The target is a UTRA domain-containing protein from Alteromonadales.

Target sequence: MFNSDFSQLNQEKEESKQLLLNTINLAFNQPTKVYEICRVRSLDERPVMVEEIYCLADDFIGLPDKELTGSITAIFQDDYQVNITAESSSIYVTALPGHVAKLLNLNSGASCLKIIRQRYAAEHILVDYNIEYWVHGAIEIKVESH

Starting minibinder sequence: SPSKFSITIRLDKDKDLLTVTFNENGPTIPFPIEGLPKFTLVIDIEGFRIIVELFRDGDKITLFIFVYDPDGNLIEEYEET

In silico complex, binder last:
């Protein structure tokens, strides 16, 4: 059974993540402060997915006080009157970054599916930038069979 | 390296949900599209590129899927209205 989310709001972002921050700043087309919402999803108490959601802090004042284990889309709509009208996403295979591998109890560099979701409000305004790392389990499962 | 793989793209109109499943027993990635007028997805795997585009106009959903091989040739096309 698919279960349990863990959410963590991190307002501290420093130079140690500079390459990622450059990508985020380009996506939002400006240098800016962002909230980072990190959630870990588990299946039968095994972590299987990590998502990192970035949104502009100036657009979502008070976000740390919201129930971040639920629907972020609902929070944006109900509490901030921000409606998502488009999504542009990509999926590819990559190696797990070290910090994500720790959260998934896997070795750094293990193969994963990486999804980048960019969600837009009206007028092509980027609302959030979401990075998901999914355990690439189908190939790994075939190894044992006895 | 695997010589073959499968990707299943399923649109469930009753749930307003698009899913992508990798191989028969692999992960299923959800893409909720509830009320969403526009959705674009690019899948890059094994040198292939799959482009999924979904457009909503009122009650009508149009889904396009384009599959490109590693040389950049369009080898499959799908449209559902």
């Amino acid at each position: 059974m698919f279960n349990s989310d863990f959410s963590q709001l991190n307002q501290e972002k420093e130079e140690s993540k500079q390459l990622l921050l450059n990508t985020i700043n380009l996506a939002f087309n400006q240098p800016t402060k962002v909230y980072e919402i990190c959630r870990v999803r588990s299946l039968d108490e095994r972590p299987v997915m990590v998502e990192e959601i970035y949104c502009l802090a100036d657009d979502f004042i008070g976000l740390p006080d919201k129930e971040l284990t639920g629907s972020i889309t609902a929070i944006f709509q109900d509490d901030y009157q921000v409606n998502i009208t488009a999504e542009s996403s990509s999926i590819y295979v990559t190696a797990l970054p070290g910090h994500v591998a720790k959260l998934l109890n896997l070795n750094s560099g293990a193969s994963c599916l990486k999804i980048i979701r960019q969600r837009y409000a009206a007028e092509h305004i980027l609302v959030d930038y979401n990075i998901e790392y999914w355990v690439h389990g189908a190939i790994e499962i075939k190894v044992e069979s006895h | 390296s695997p010589s073959k793989f499968s990707i299943t793209i399923r649109l469930d109109k009753d749930k307003d949900l698009l899913t992508v499943t990798f191989n028969e027993n692999g992960p299923t990635i959800p893409f909720p599209i509830e009320g969403l007028p526009k959705f674009t997805l690019v899948i890059d795997i094994e040198g292939f590129r799959i482009i999924v585009e979904l457009f909503r106009d009122g009650d009508k959903i149009t889904l396009f899927i384009f599959v490109y091989d590693p040389d950049g040739n369009l080898i499959e096309e799908y449209e559902e209205t």

All structures and binding outcomes here are predictions, with no experimental measurements behind them.

Q: Evaluate E24P with F31Y against the starting design: is the predicted binder better, worse or equivalent?

A: Better, and it becomes the template, the design on which later changes are made. On the binder's third strand, F31 lies against target I91, I115 and R117. Y31 keeps R117, trades the isoleucines for E87 and S89, and hydrogen bonds to S89. Binder T40 also gains a hydrogen bond to target S88. Tyrosine's hydroxyl plausibly suits this partly polar patch. Loop position 24 has no lasting target contact either way, but this round cannot separate the changes.

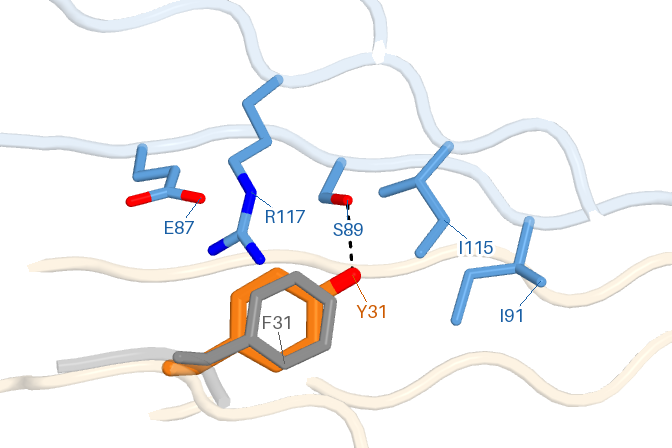
F31Y near target E87, S89, I91, I115 and R117, with the old side chain gray, the new one orange and target residues blue. These views use one predicted model apiece and draw its polar contacts as dashes; the discussion ignores those that don't recur across predictions.

Q: Characterise the predicted binding outcome of N23D with P37K.

A: Greatly improved binding, and both changes enter the template. In the loop before the binder's fourth strand, P37 rests against target T85, whereas K37 forms a backbone hydrogen bond with it. Proline lacks a backbone NH, so replacing it may extend the pairing between binder and target strands. In another loop, N23 has no stable contact and D23 only grazes target A138 and I139, though it may contribute.

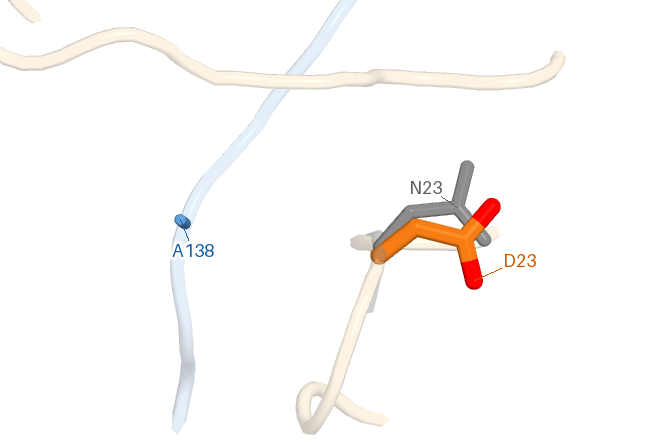
N23D near target A138, with the old binder laid onto the new pose.

Q: How should the V42R, E80Y variant rank against the template in predicted binding?

A: About level, so the template stays. The pose shifts, but R42 on the fourth strand keeps valine's backbone hydrogen bonds to target S89 and I91. These need no particular side chain, which may explain the tolerance. On the seventh strand, Y80 loses E80's hydrogen bond to target S145 at no evident cost.

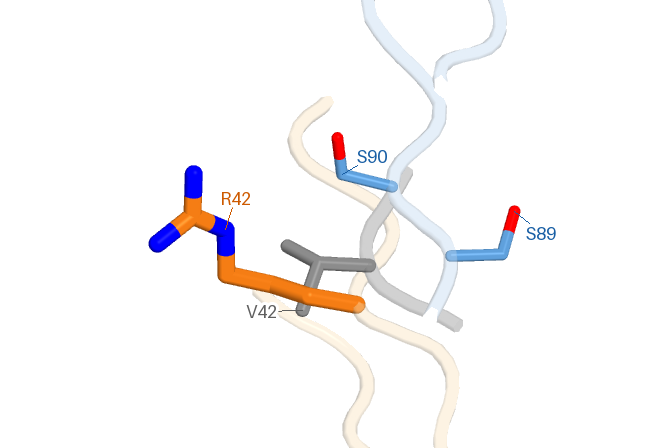
V42R near target S89 and S90.

Q: If we swap in P27T and L41A, is the binder predicted to hold the target any differently?

A: Yes, it loses hold, and neither change is kept. On the third strand, P27 touches target L113, W134 and H136, while T27 misses H136. On the fourth, L41 covers target S89, S90 and I91, while A41 reaches only S89. The pose also moves. Both changes reduce nonpolar contact, so either could be responsible.

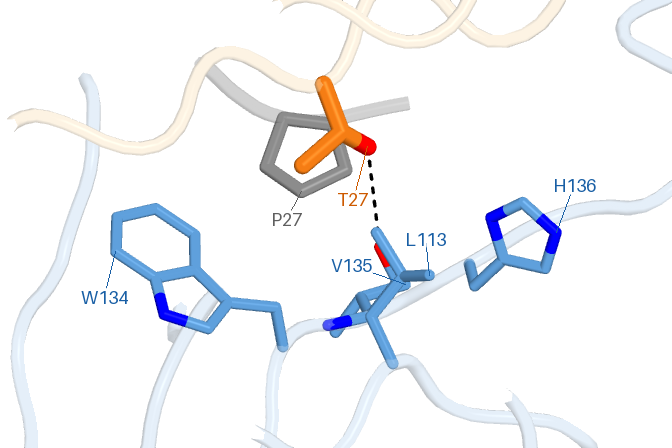
P27T near target L113, W134, V135 and H136.

Q: Evaluate L11Y with I29H: is the predicted binder better, worse or equivalent?

A: Far worse, so the template stands. Third-strand I29 sits against target I115 and W134. H29 retains both and reaches L113, which binder P27 then loses. A polar ring probably fits this hydrophobic patch poorly. On the first strand, Y11 gives up L11's faint contact with target E144, S145 and H146.

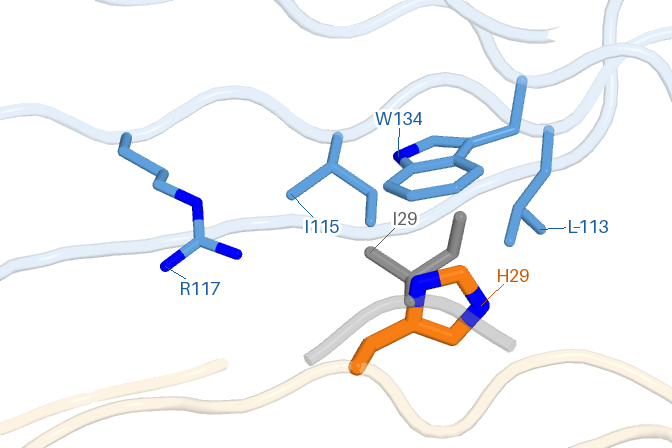
I29H near target L113, I115, R117 and W134.

Q: Characterise the predicted binding outcome of I7S with L11Q.

A: Essentially unchanged binding, and the pair is set aside. Loop residue I7 leans on target I139 and I141 and forms backbone hydrogen bonds with E140 and K142. S7 keeps only the bonds, suggesting that the backbone matters more here than a hydrophobic side chain. Q11, like leucine, remains peripheral, just brushing target H146.

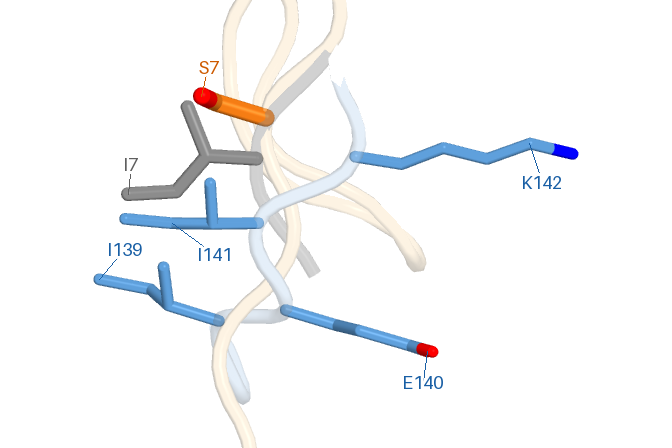
I7S near target I139, E140, I141 and K142.

Q: How should the I43V, E80D variant rank against the template in predicted binding?

A: Roughly level, and the template remains. Valine is a carbon shorter than isoleucine, yet from the fourth strand it still meets target I91. D80 drops the hydrogen bond to target S145, which again appears dispensable.

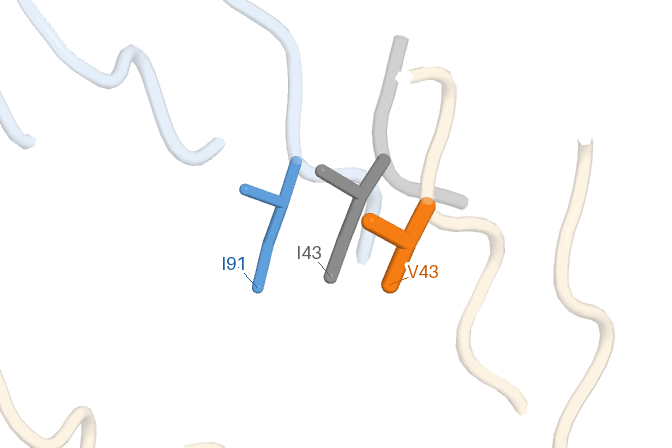
I43V beside target I91.

Q: If we swap in D23M and T28L, is the binder predicted to hold the target any differently?

A: Not really, so neither is adopted. M23 loses aspartate's slight contact with target A138 and I139, and third-strand L28 only skims target W134, as threonine does. Neither hydrophobic side chain finds much to cover. That D23 is replaceable also hints that P37K drives the gain in round 2.

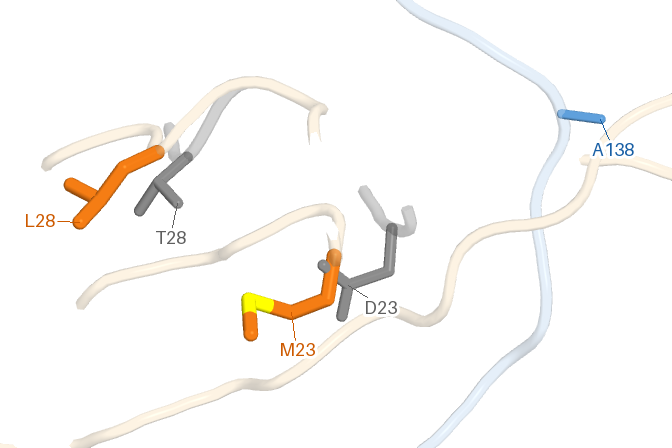
D23M and T28L, with target A138.

Q: Evaluate I29V with Y31W: is the predicted binder better, worse or equivalent?

A: Far worse, and both are dropped. V29 still touches target I115 and W134. In the template, Y31 contacts target E87, S89, I91 and R117, hydrogen bonding to S89. W31 has the same neighbours and adds a hydrogen bond to E87. These contacts do not explain the loss, though valine may fill its space less well or the larger indole may crowd its own.

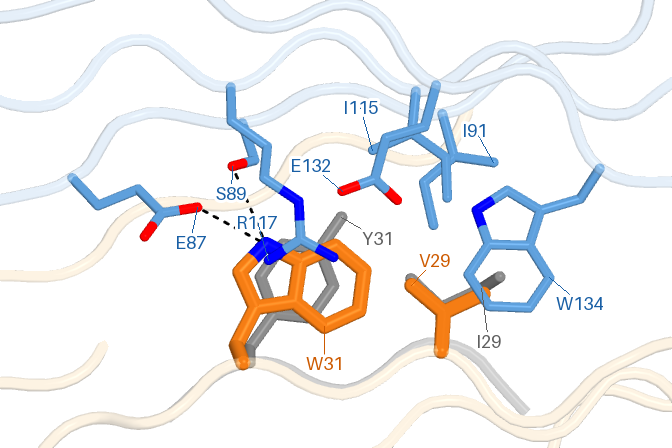
Y31W and I29V near target E87, S89, I91, I115, R117, E132 and W134.

Q: Characterise the predicted binding outcome of F22W with I65L.

A: Impaired binding, so the template is retained. On the second strand, F22 fits among target I91, L113 and I139, whereas W22 loses I139. On the sixth, L65 loses isoleucine's contact with target V143. Both replacements are hydrophobic, so shape is the likelier problem, at either position.

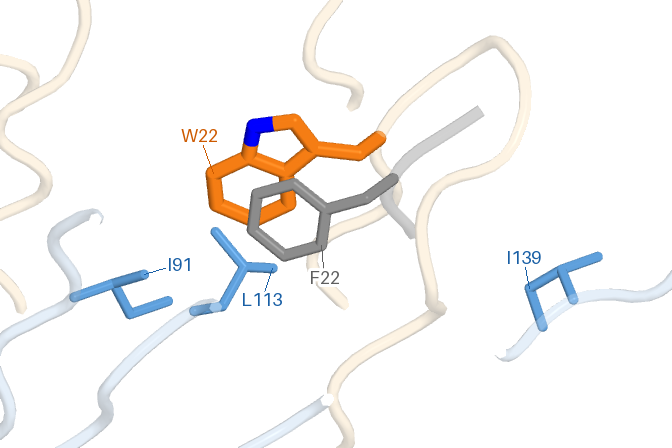
F22W near target I91, L113 and I139.

Q: How should the L36K, F39N variant rank against the template in predicted binding?

A: Far below it, and it is discarded. Loop residue L36 lies along target I84, T85 and A86. K36 loses A86 and forms a salt bridge with E87, but also brings its positive charge near target R119. Fourth-strand F39 rests on E87, which N39 scarcely reaches. The hydrogen bonds from binder Y31 to target S89 and binder T40 to target S88 disappear. Charge repulsion and lost packing may together outweigh the salt bridge.

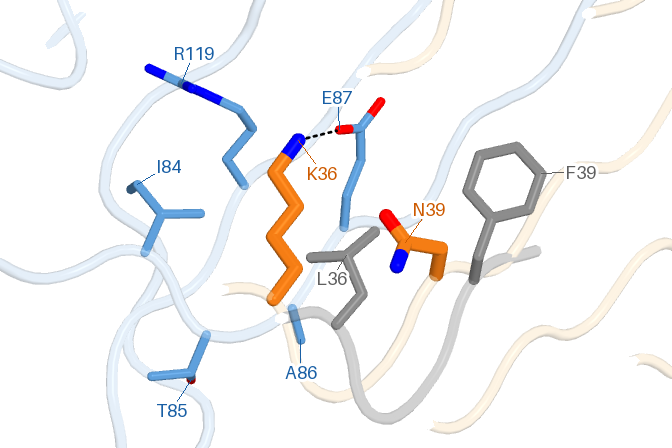
L36K and F39N near target I84, T85, A86, E87 and R119.

Q: If we swap in L36I and F39M, is the binder predicted to hold the target any differently?

A: Not really, and the template stays. I36 keeps target I84, T85 and A86, and M39 keeps E87. The pose shifts, and binder T40 loses its hydrogen bond to target S88, while binder L41 and I45 part from target S90 and V93 respectively. Set beside the previous round, this suggests that nonpolar bulk at one or both positions matters more than the exact residue.

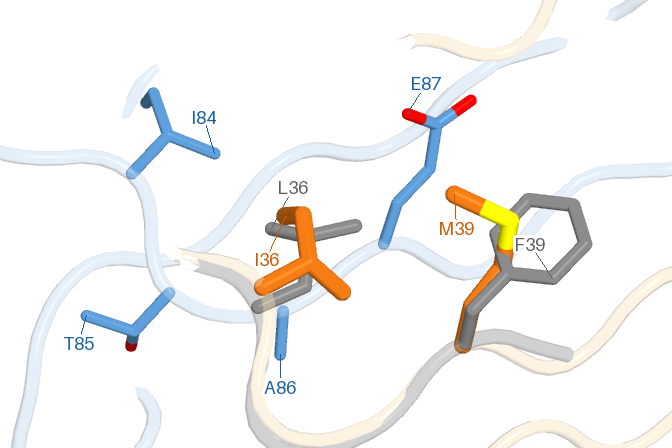
L36I and F39M near target I84, T85, A86 and E87.

Q: Evaluate T8W with F22W: is the predicted binder better, worse or equivalent?

A: Far worse, and neither is carried forward. First-strand T8 touches target E144, while W8 finds no lasting partner. W22 keeps target I91 and L113 but exchanges I139 for H136. Both designs with W22 lose I139 and fall behind, which casts suspicion on it, although the steeper drop here may involve W8.

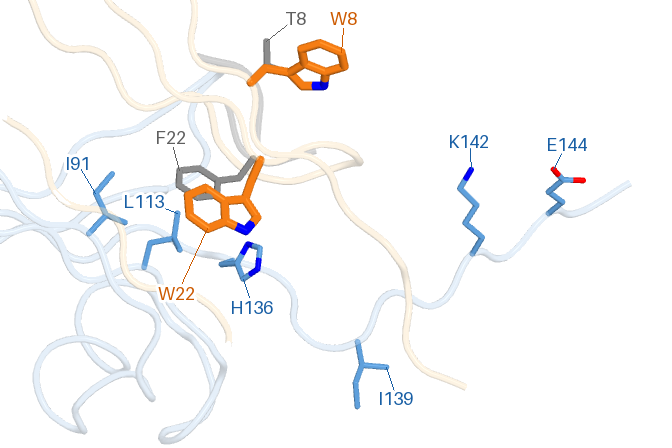
F22W and T8W near target I91, L113, H136, I139, K142 and E144.

Q: Characterise the predicted binding outcome of S6R with P27G.

A: Severely impaired binding, so the template holds. Loop residue S6 hydrogen bonds to the backbone of target E140 through both its own backbone and its side chain. R6 lies against E140 and K142 without those bonds. G27, having no side chain, loses proline's contacts with target L113, W134 and H136. Either loss could be costly.

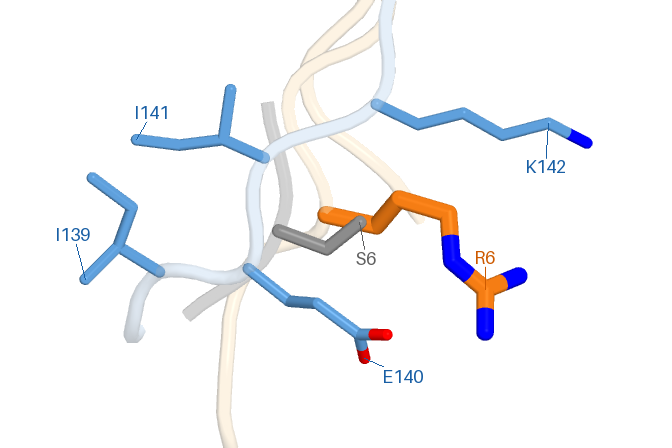
S6R near target I139, E140, I141 and K142.

Q: How should the F22N, K38S variant rank against the template in predicted binding?

A: Below it, so it is not kept. N22 only brushes target L113 and H136, giving up phenylalanine's fit against I91, L113 and I139, though binder V20 now reaches I91. Fourth-strand S38 keeps lysine's backbone hydrogen bond with target E87 and adds one with T85. The small, polar residue facing a hydrophobic patch is therefore the likelier cause.

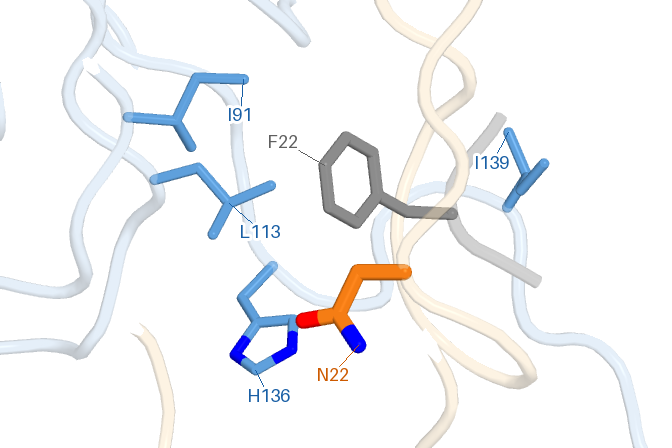
F22N near target I91, L113, H136 and I139.

Q: If we swap in D23Y and F39N, is the binder predicted to hold the target any differently?

A: Yes, it loses much of its hold, and the template stands. Y23 lacks aspartate's light touch on target A138 and I139. N39 still meets target E87, but binder F22 loses target I91, binder L41 loses S89, and binder T40 loses its hydrogen bond to S88. Both designs with N39 fare very poorly, suggesting that a large nonpolar residue here helps seat the fourth strand.

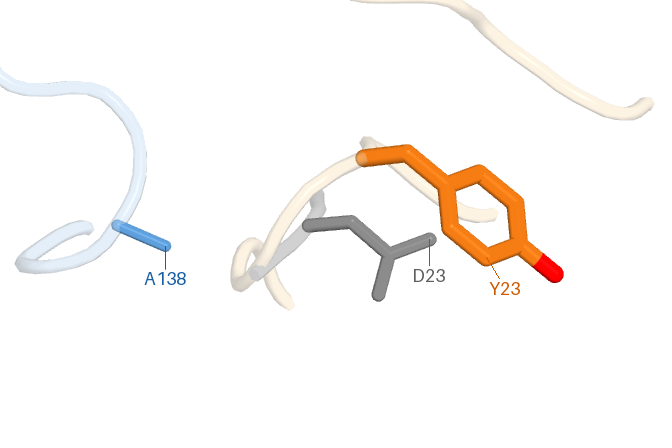
D23Y near target A138.

Q: Evaluate I7N with D23V: is the predicted binder better, worse or equivalent?

A: Better, and this becomes the template. N7 gives up target I139 but lies against I141 and K142, and extends isoleucine's backbone hydrogen bonding with E140 and K142 to I141 and V143. V23 replaces aspartate's glancing contacts with a backbone hydrogen bond to target E140. Closer backbone pairing with this stretch probably helps, though neither change is tested alone.

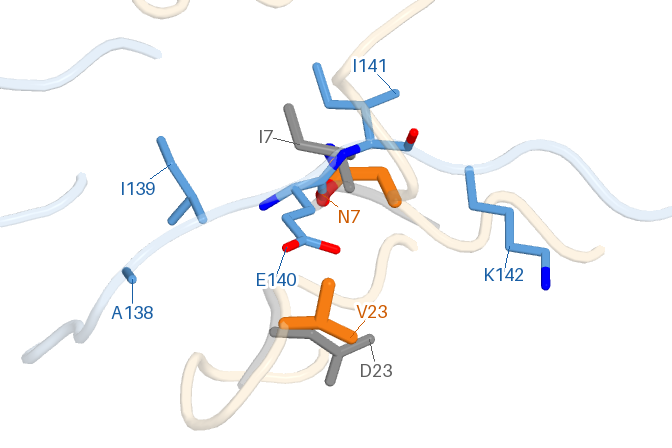
I7N and D23V near target A138, I139, E140, I141 and K142.

Q: Characterise the predicted binding outcome of K37R with I65L.

A: Essentially unchanged binding, so the template stays. R37 preserves lysine's backbone hydrogen bond with target T85, as a residue with a backbone NH can. L65 again loses target V143, here without apparent penalty, which points further to F22W as the trouble in round 10.

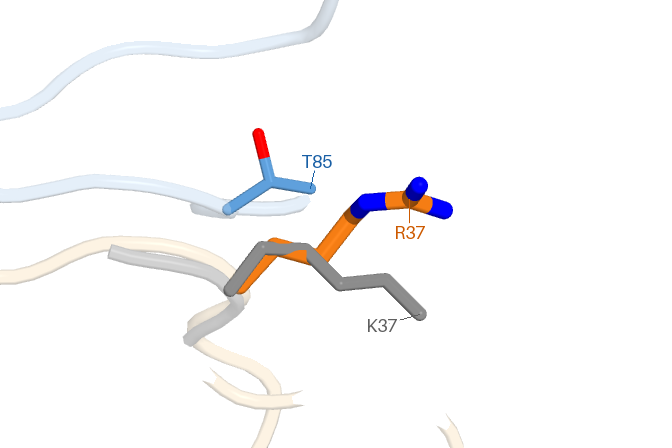
K37R beside target T85.

The best design comes from round 17 and carries I7N, N23V, E24P, F31Y and P37K. It is predicted to bind far better than the start, with a confidently modelled interface.

Final sequence: SPSKFSNTIRLDKDKDLLTVTFVPNGPTIPYPIEGLKKFTLVIDIEGFRIIVELFRDGDKITLFIFVYDPDGNLIEEYEET

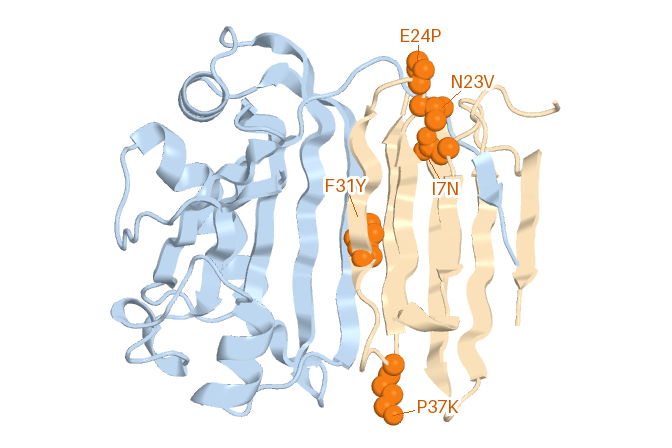
The final complex, with the target pale blue, the binder pale orange and side chains that differ from the start as orange spheres.

For this target, the predictions favor backbone pairing along two stretches: binder positions 37 to 44 with target T85 to I91, and binder positions 6 to 8, joined by 23, with target E140 to V143. Lysine or arginine suits position 37, and the best design has S6, N7 and V23.

They also favor well-fitted hydrophobic side chains at binder F22, P27, I29 and L41, facing the target surface of I91, L113, I115, W134 and I139. Tyrosine suits position 31, where it can hydrogen bond to target S89, while leucine or isoleucine at 36 and phenylalanine or methionine at 39 cover target I84 to E87. Binder positions 28, 42 and 80 appear tolerant.

Since the changes come in pairs, the cautions are inferences. The predictions argue against proline at 37, tryptophan at 8, 22 or 31, small or polar replacements at 22, 27, 29, 39 or 41, arginine at 6, and a positive charge at 36 near target R119.